Side-chain replacements in a minibinder against Sec6

The target is a sequence from flowering-plant Sec6, a component of the exocyst complex that tethers secretory vesicles to the plasma membrane. Its binding site is a mostly helical surface of mixed nonpolar and charged residues.

Target sequence: MEAFLEETVVVYVDHFMTQKNYINEDTIERMRLDEEAIMDLFNKYISAFKVENRIRIMSDLRELASAESLDAFTLVYTRILEHQPDCPPDVVEKIIGLREGIPREDAKEVVQECKEIYESSLVRGNPPKKGFVFSRVKSLSASERYI

Starting minibinder, 67 residues long: SEEEAENPESDPPLARRAKRAVRRFLKDPDDPEALRALLDVIRDAYRRKSPRILAFIDRQMDEALAQ

The predicted pose of the binder on its target:
Amino acid sequence: MEAFLEETVVVYVDHFMTQKNYINEDTIERMRLDEEAIMDLFNKYISAFKVENRIRIMSDLRELASAESLDAFTLVYTRILEHQPDCPPDVVEKIIGLREGIPREDAKEVVQECKEIYESSLVRGNPPKKGFVFSRVKSLSASERYI
Amino acid sequence: SEEEAENPESDPPLARRAKRAVRRFLKDPDDPEALRALLDVIRDAYRRKSPRILAFIDRQMDEALAQ
Repeated sequence: MEAFLEETVVVYVDHFMTQKNYINEDTIERMRLDEEAIMDLFNKYISAFKVENRIRIMSDLRELASAESLDAFTLVYTRILEHQPDCPPDVVEKIIGLREGIPREDAKEVVQECKEIYESSLVRGNPPKKGFVFSRVKSLSASERYI
Repeated sequence: SEEEAENPESDPPLARRAKRAVRRFLKDPDDPEALRALLDVIRDAYRRKSPRILAFIDRQMDEALAQ
């Protein structure tokens, strides 16, 4: 069951990173429903604490996708790096590119800030590690260029 | 409509495949082939915009364990 939970999260993140639809209220609601469904399924077999820790990336991606300010993007990205240090800034760039109503210059600034946050985490000795979610997501080929 | 998009049963081949994959997995959860088959169903359901796949799998597990 734990392996099933872990791989389901990887499948979910891979799908989210490969889908090309604009992010709207329907997107956010579907993500919320998926988080509820995965919790309901796996809580029957695995402790709530373990399930919550494993699926936290799903709620963080939803918060990132629904961010309403430029600062919210960088704050949520910083939190993601605390438990998924292999999350490349390309994830933020992908999400912002699927949002409507973000001026191009603002998008560039956020992506650049997230790149700097990521590079700072590498200097502190937190290189991408095998076994974290984003290193297992094949659609994120850009994460391999930082090896 | 949204009910059809939210229900894997609106795609009978996918629903049958999910049911088989769940039963195979429950027989031997340590079999990597059984796990892979179940993950492939989830992956394919997401490609087809079937967001209720996890809820459907949950229901299929309950039905299989009740037997």

Every structure here is predicted, and every verdict on binding comes from those predictions, with nothing measured.

At the start, binder F25 in helix 2 and L35, L38, L39 and I42 in helix 3 gather around target F4. Further along helix 3, R43 and Y46 meet target V11, and P51 in the following loop lies against target R30. Binder helix 4 runs across target T8, I38, L41, K44 and Y45. Each mutant is made from the best design so far and compared with it, and all replacements are in the binder.

1. With Y46F installed, the binder is predicted to be far inferior. Y46, in helix 3, rests on target V11, Y12 and H15. Phenylalanine, which lacks only the hydroxyl, keeps these partners and adds target D34, while contacts elsewhere shift in both directions. A bare ring may suit the polar surroundings less well, but the contacts do not explain so large a loss.

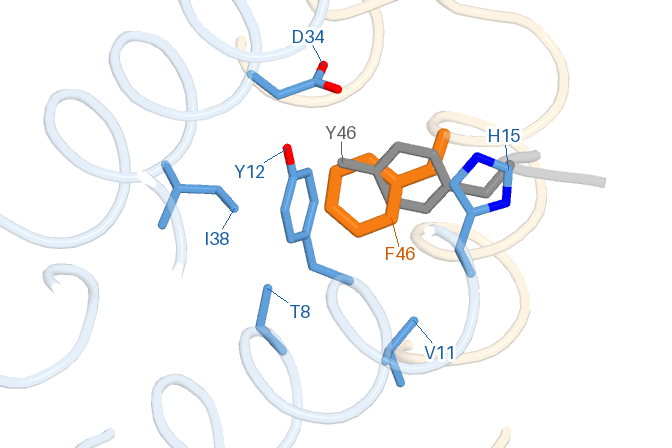
Y46F near target V11, Y12, H15 and D34, with the old side chain in gray, the new one in orange and target residues in blue. These views use one predicted model apiece and draw its polar contacts as dashes; a bond that most other predictions lack is treated as absent in the text.

2. With Y46T, the modelled complex seems much more loosely bound, and the binder has no reliable placement. Threonine is short and branched near the backbone, so it probably cannot span target V11, Y12 and H15 as tyrosine does.

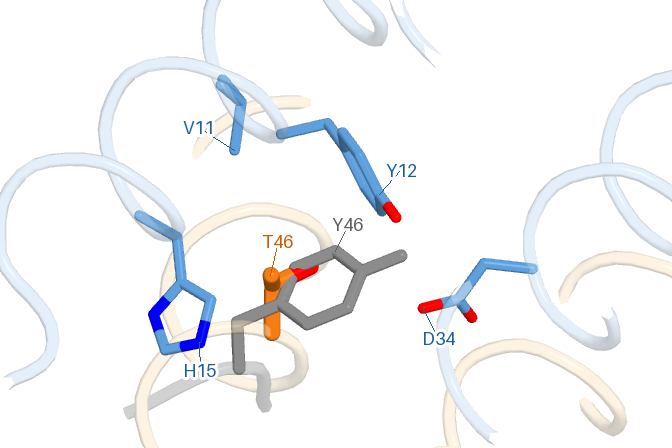
Y46T laid onto the earlier design's pose, beside target V11, Y12, H15 and D34.

3. In terms of predicted binding, L39E is a long step backward. L39, in helix 3, lies against target F4 and E7, whereas the mutant finds no dependable binding mode. Glutamate would remove nonpolar cover from F4 and bring a negative charge close to E7, both likely penalties.

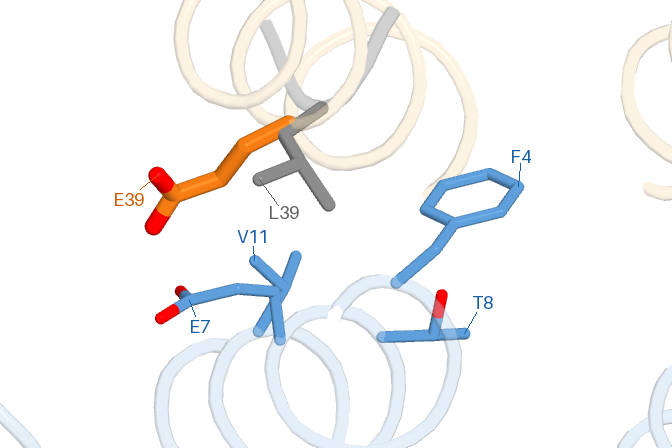
L39E with target F4, E7, T8 and V11.

4. After L35K/I42R, predicted affinity is sharply reduced. Both original helix 3 residues touch target F4, and L35 also reaches target A3. The mutant's position on the target is uncertain. Burying two charges in a nonpolar cluster is probably costly, though their effects cannot be separated.

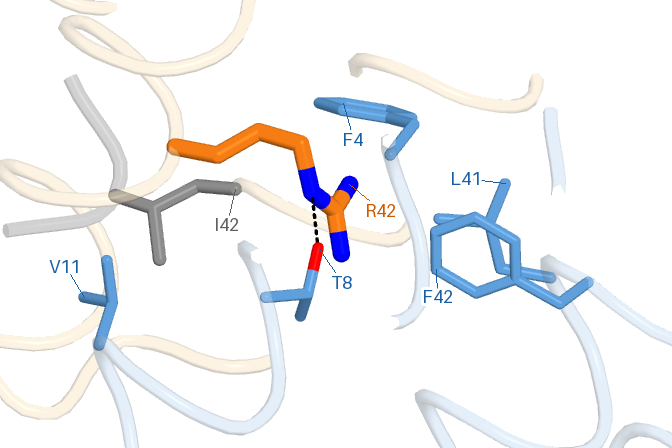
I42R, one replacement of the pair, with target F4, T8, V11, L41 and F42.

5. Relative to the best design so far, Y46T/K49A is predicted to make a much poorer binder. It removes the ring lying on target V11, Y12 and H15, along with a loop lysine that grazes target N21, and no trustworthy pose emerges. Y46T fares similarly alone, so we learn only that K49A does not rescue it.

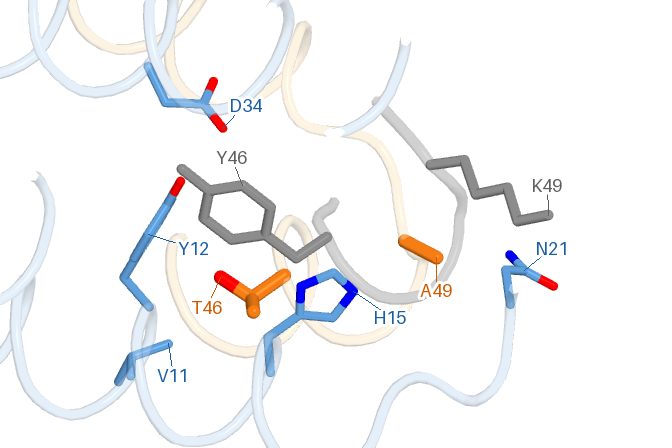
Y46T/K49A with target V11, Y12, H15, N21 and D34.

6. I42Y/A55I is expected to weaken the complex greatly. I42 in helix 3 sits against target F4, and A55 in helix 4 just brushes target A37. Both replacements add bulk and may crowd the interface, but the mutant's placement is too doubtful to show where.

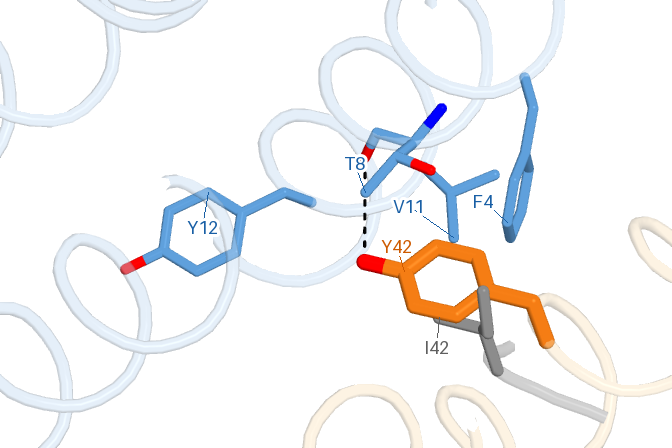
I42Y, one replacement of the pair, with target F4, T8, V11 and Y12.

7. With R36E installed, the binder is predicted to be far inferior. R36, in helix 3, has no persistent target partner. The glutamate skims target H15, while binder L35 loses target A3 and binder I57 loses target L41. These small changes hardly explain the result; perhaps reversing the charge is unfavorable near a site with several acidic residues.

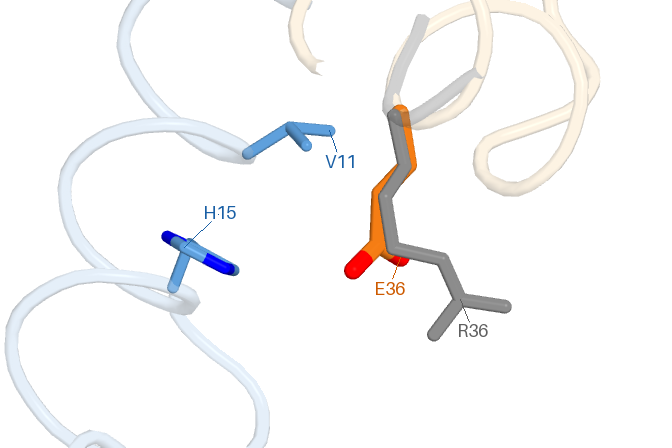
R36E with target V11 and H15, the old binder laid onto the new pose.

8. With Y46E, the computed complex seems much more loosely bound and has no well-defined arrangement. A carboxylate is presumably a poor substitute for the broad ring that covers target V11, Y12 and H15, and nearby target D34 could repel it.

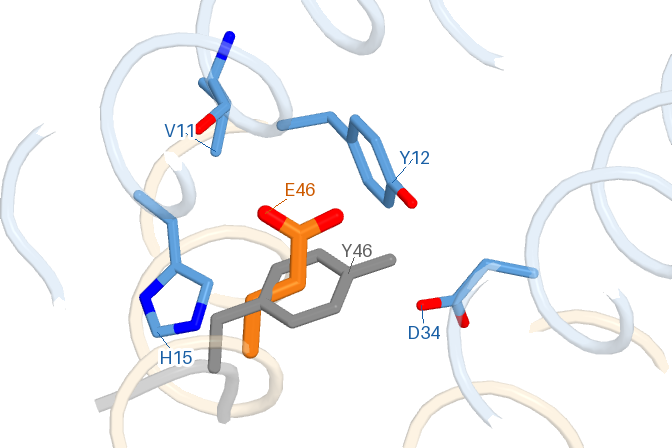
Y46E laid onto the earlier design's pose, beside target V11, Y12, H15 and D34.

9. For predicted binding, D62Y is a major step backward. D62, in helix 4, forms a salt bridge with target K44. Tyrosine cannot supply that charge pairing, and the mutant is not placed with confidence. Lost charge and added bulk may both contribute.

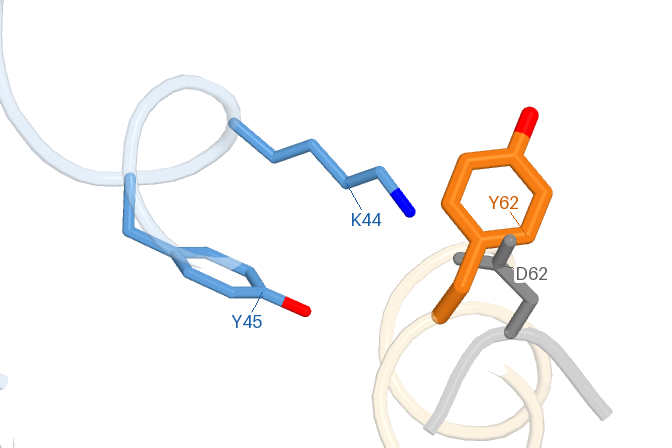
D62Y with target K44 and Y45.

10. After F25Y/D58F, computed affinity is reduced. In helix 2, Y25 keeps target F4 and exchanges packing against target M1 for a hydrogen bond to its backbone. In helix 4, F58 gives up the salt bridge to target K44, keeps target L41 and spreads onto target F4, A37, I38 and F42. Meanwhile binder L54, I57 and M61 lose target I38, L41 and Y45, respectively. The new ring may pack at its neighbors' expense, although neither replacement is tested alone.

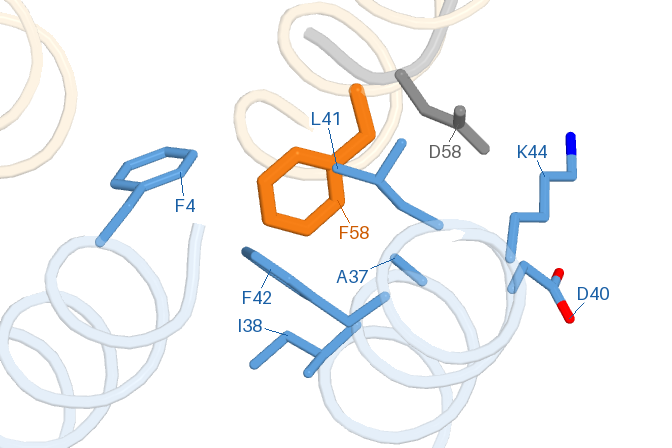
D58F, one replacement of the pair, with target F4, A37, I38, L41, F42 and K44.

11. Compared with the best design so far, L39K/Y46M makes a poorer binder in the prediction. K39 forms a salt bridge with target E7 and reaches target V11, but leaves target F4. M46 retains target V11, Y12 and H15, while binder P51 slips off target R30. The new charge pair apparently does not repay what these two helix 3 replacements cost together.

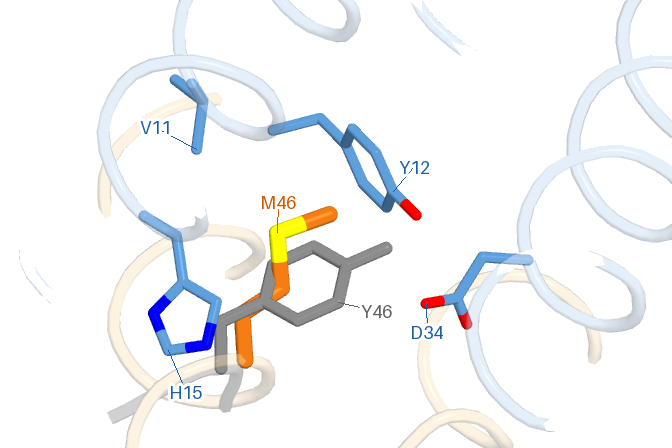
Y46M, from L39K/Y46M, with target V11, Y12, H15 and D34.

12. L35V is expected to weaken the complex. The shorter helix 3 side chain still meets target F4 but no longer reaches target A3, and binder M61 shifts from target F4 to target L41. Being nonpolar seems insufficient here: leucine's reach, and perhaps its greater liking for helices, also counts.

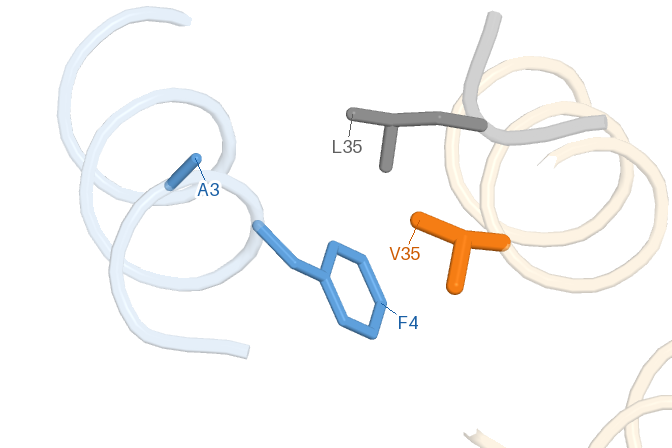
L35V with target A3 and F4.

13. With L35V/L39E installed, the binder is predicted to be far inferior, and its docking is unresolved. The two leucines together cover target A3, F4 and E7. Each replacement is unfavorable alone, and neither compensates for the other. The starting sequence remains the best design so far.

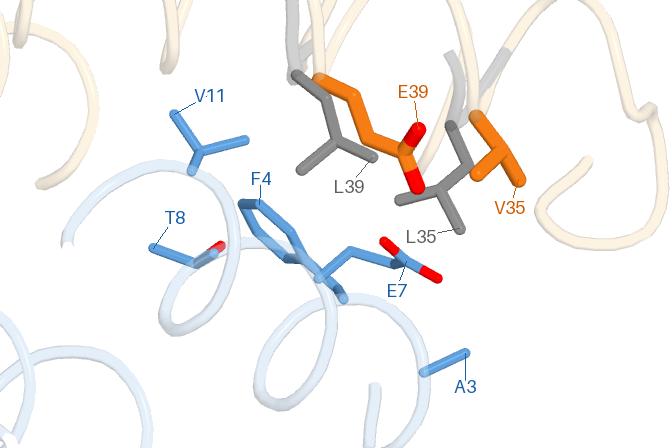
L35V/L39E laid onto the earlier design's pose, beside target A3, F4, E7, T8 and V11.

14. With S50F/A55S, the modelled complex seems more tightly bound. Position 50, in the loop between helices 3 and 4, has no lasting target contact before or after, and S55 in helix 4 grazes target A37 just as alanine does. Binder I57 even loses target L41. The contacts do not explain the gain, and neither replacement can claim it alone. Both are carried forward in the new best design so far.

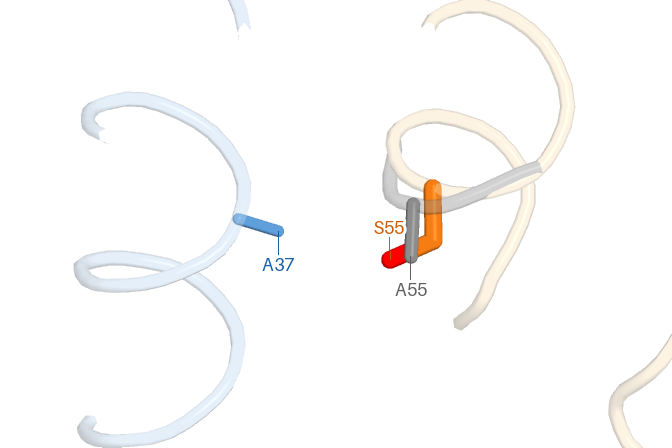
A55S, one replacement of the pair, beside target A37.

15. In terms of predicted binding, D58P is a large step backward from the S50F/A55S design. Proline keeps contact with target L41 but loses the salt bridge to target K44, and binder L54 and M61 change partners. Lacking a backbone amide hydrogen, proline probably also distorts helix 4.

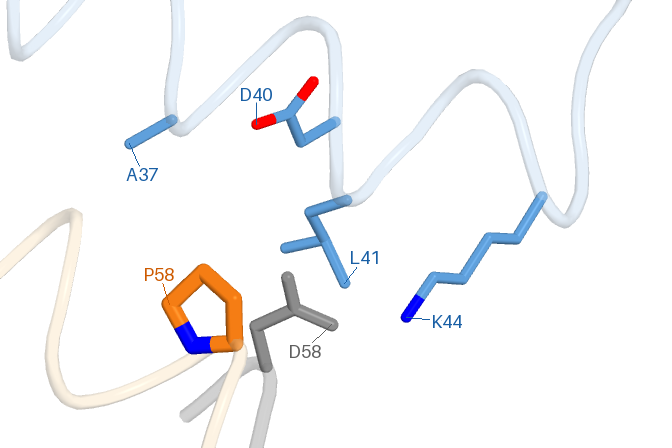
D58P with target A37, D40, L41 and K44.

16. After Y46M/D62A, expected affinity is reduced. M46 again keeps target V11, Y12 and H15, whereas A62 gives up the salt bridge to target K44 and only brushes target Y45. The missing charge is a plausible cause, but the loss of tyrosine may matter as well.

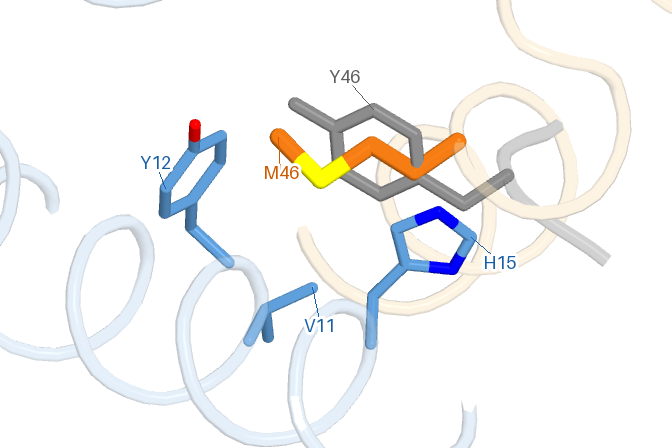
Y46M, from Y46M/D62A, with target V11, Y12 and H15.

17. Relative to the best design so far, P51H is predicted to make a better binder, and it is kept. Histidine lies against target R30 as proline does, while binder Y46 loses its contact with target V11. The loop may settle more comfortably without proline's rigidity, but the contacts offer no clear reason.

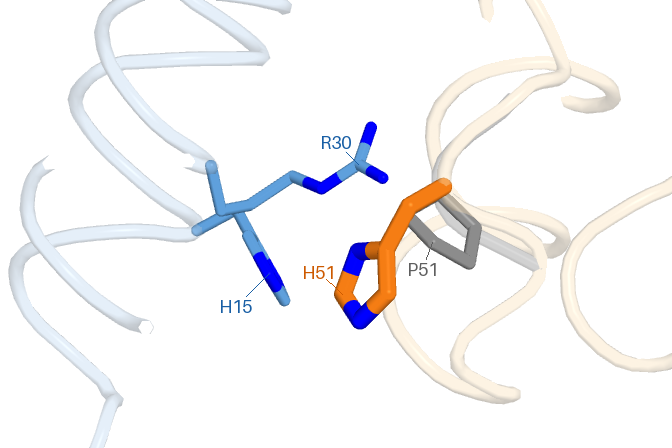
P51H with target H15 and R30.

The best design overall is S50F/A55S/P51H, predicted to bind far better than the start and with a confidently modelled interface. It also shows a salt bridge from binder E6, in helix 1, to target R30, which is absent at the start and cannot be assigned to any one replacement.

Its sequence: SEEEAENPESDPPLARRAKRAVRRFLKDPDDPEALRALLDVIRDAYRRKFHRILSFIDRQMDEALAQ

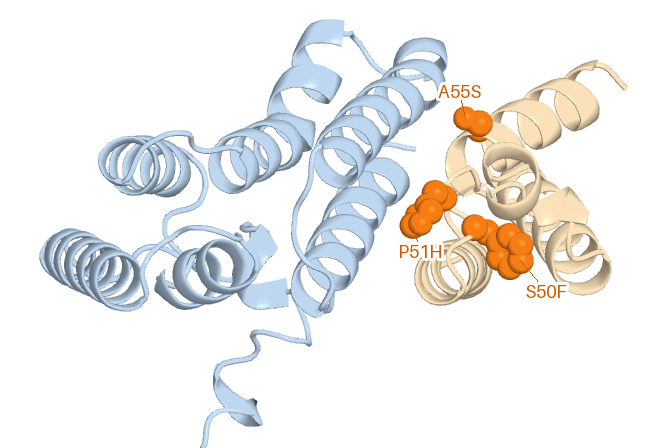
The whole final complex, with the target in pale blue, the binder in pale orange and the side chains that differ from the start as orange spheres.

What does this target want from a binder? The predictions favor a nonpolar cradle for target F4, built from binder F25, L35, L38, L39, I42 and M61. They prefer tyrosine at binder position 46, against target Y12 and H15, to every alternative tried. On helix 4, the favored design keeps L54 against target T8 and I38, M61 and L65 against target Y45, and the acidic D58 and D62 paired with target K44. The predicted gains come from in and near the loop between helices 3 and 4, with F50 and S55 taken together and H51 beside target R30.

The predictions disfavor mutants that put charge or extra bulk around target F4, shorten binder L35, reverse the charge of binder R36, place proline at binder position 58 or give up a salt bridge to target K44. Overall, they favor preserving the helical core of the interface and varying its edge.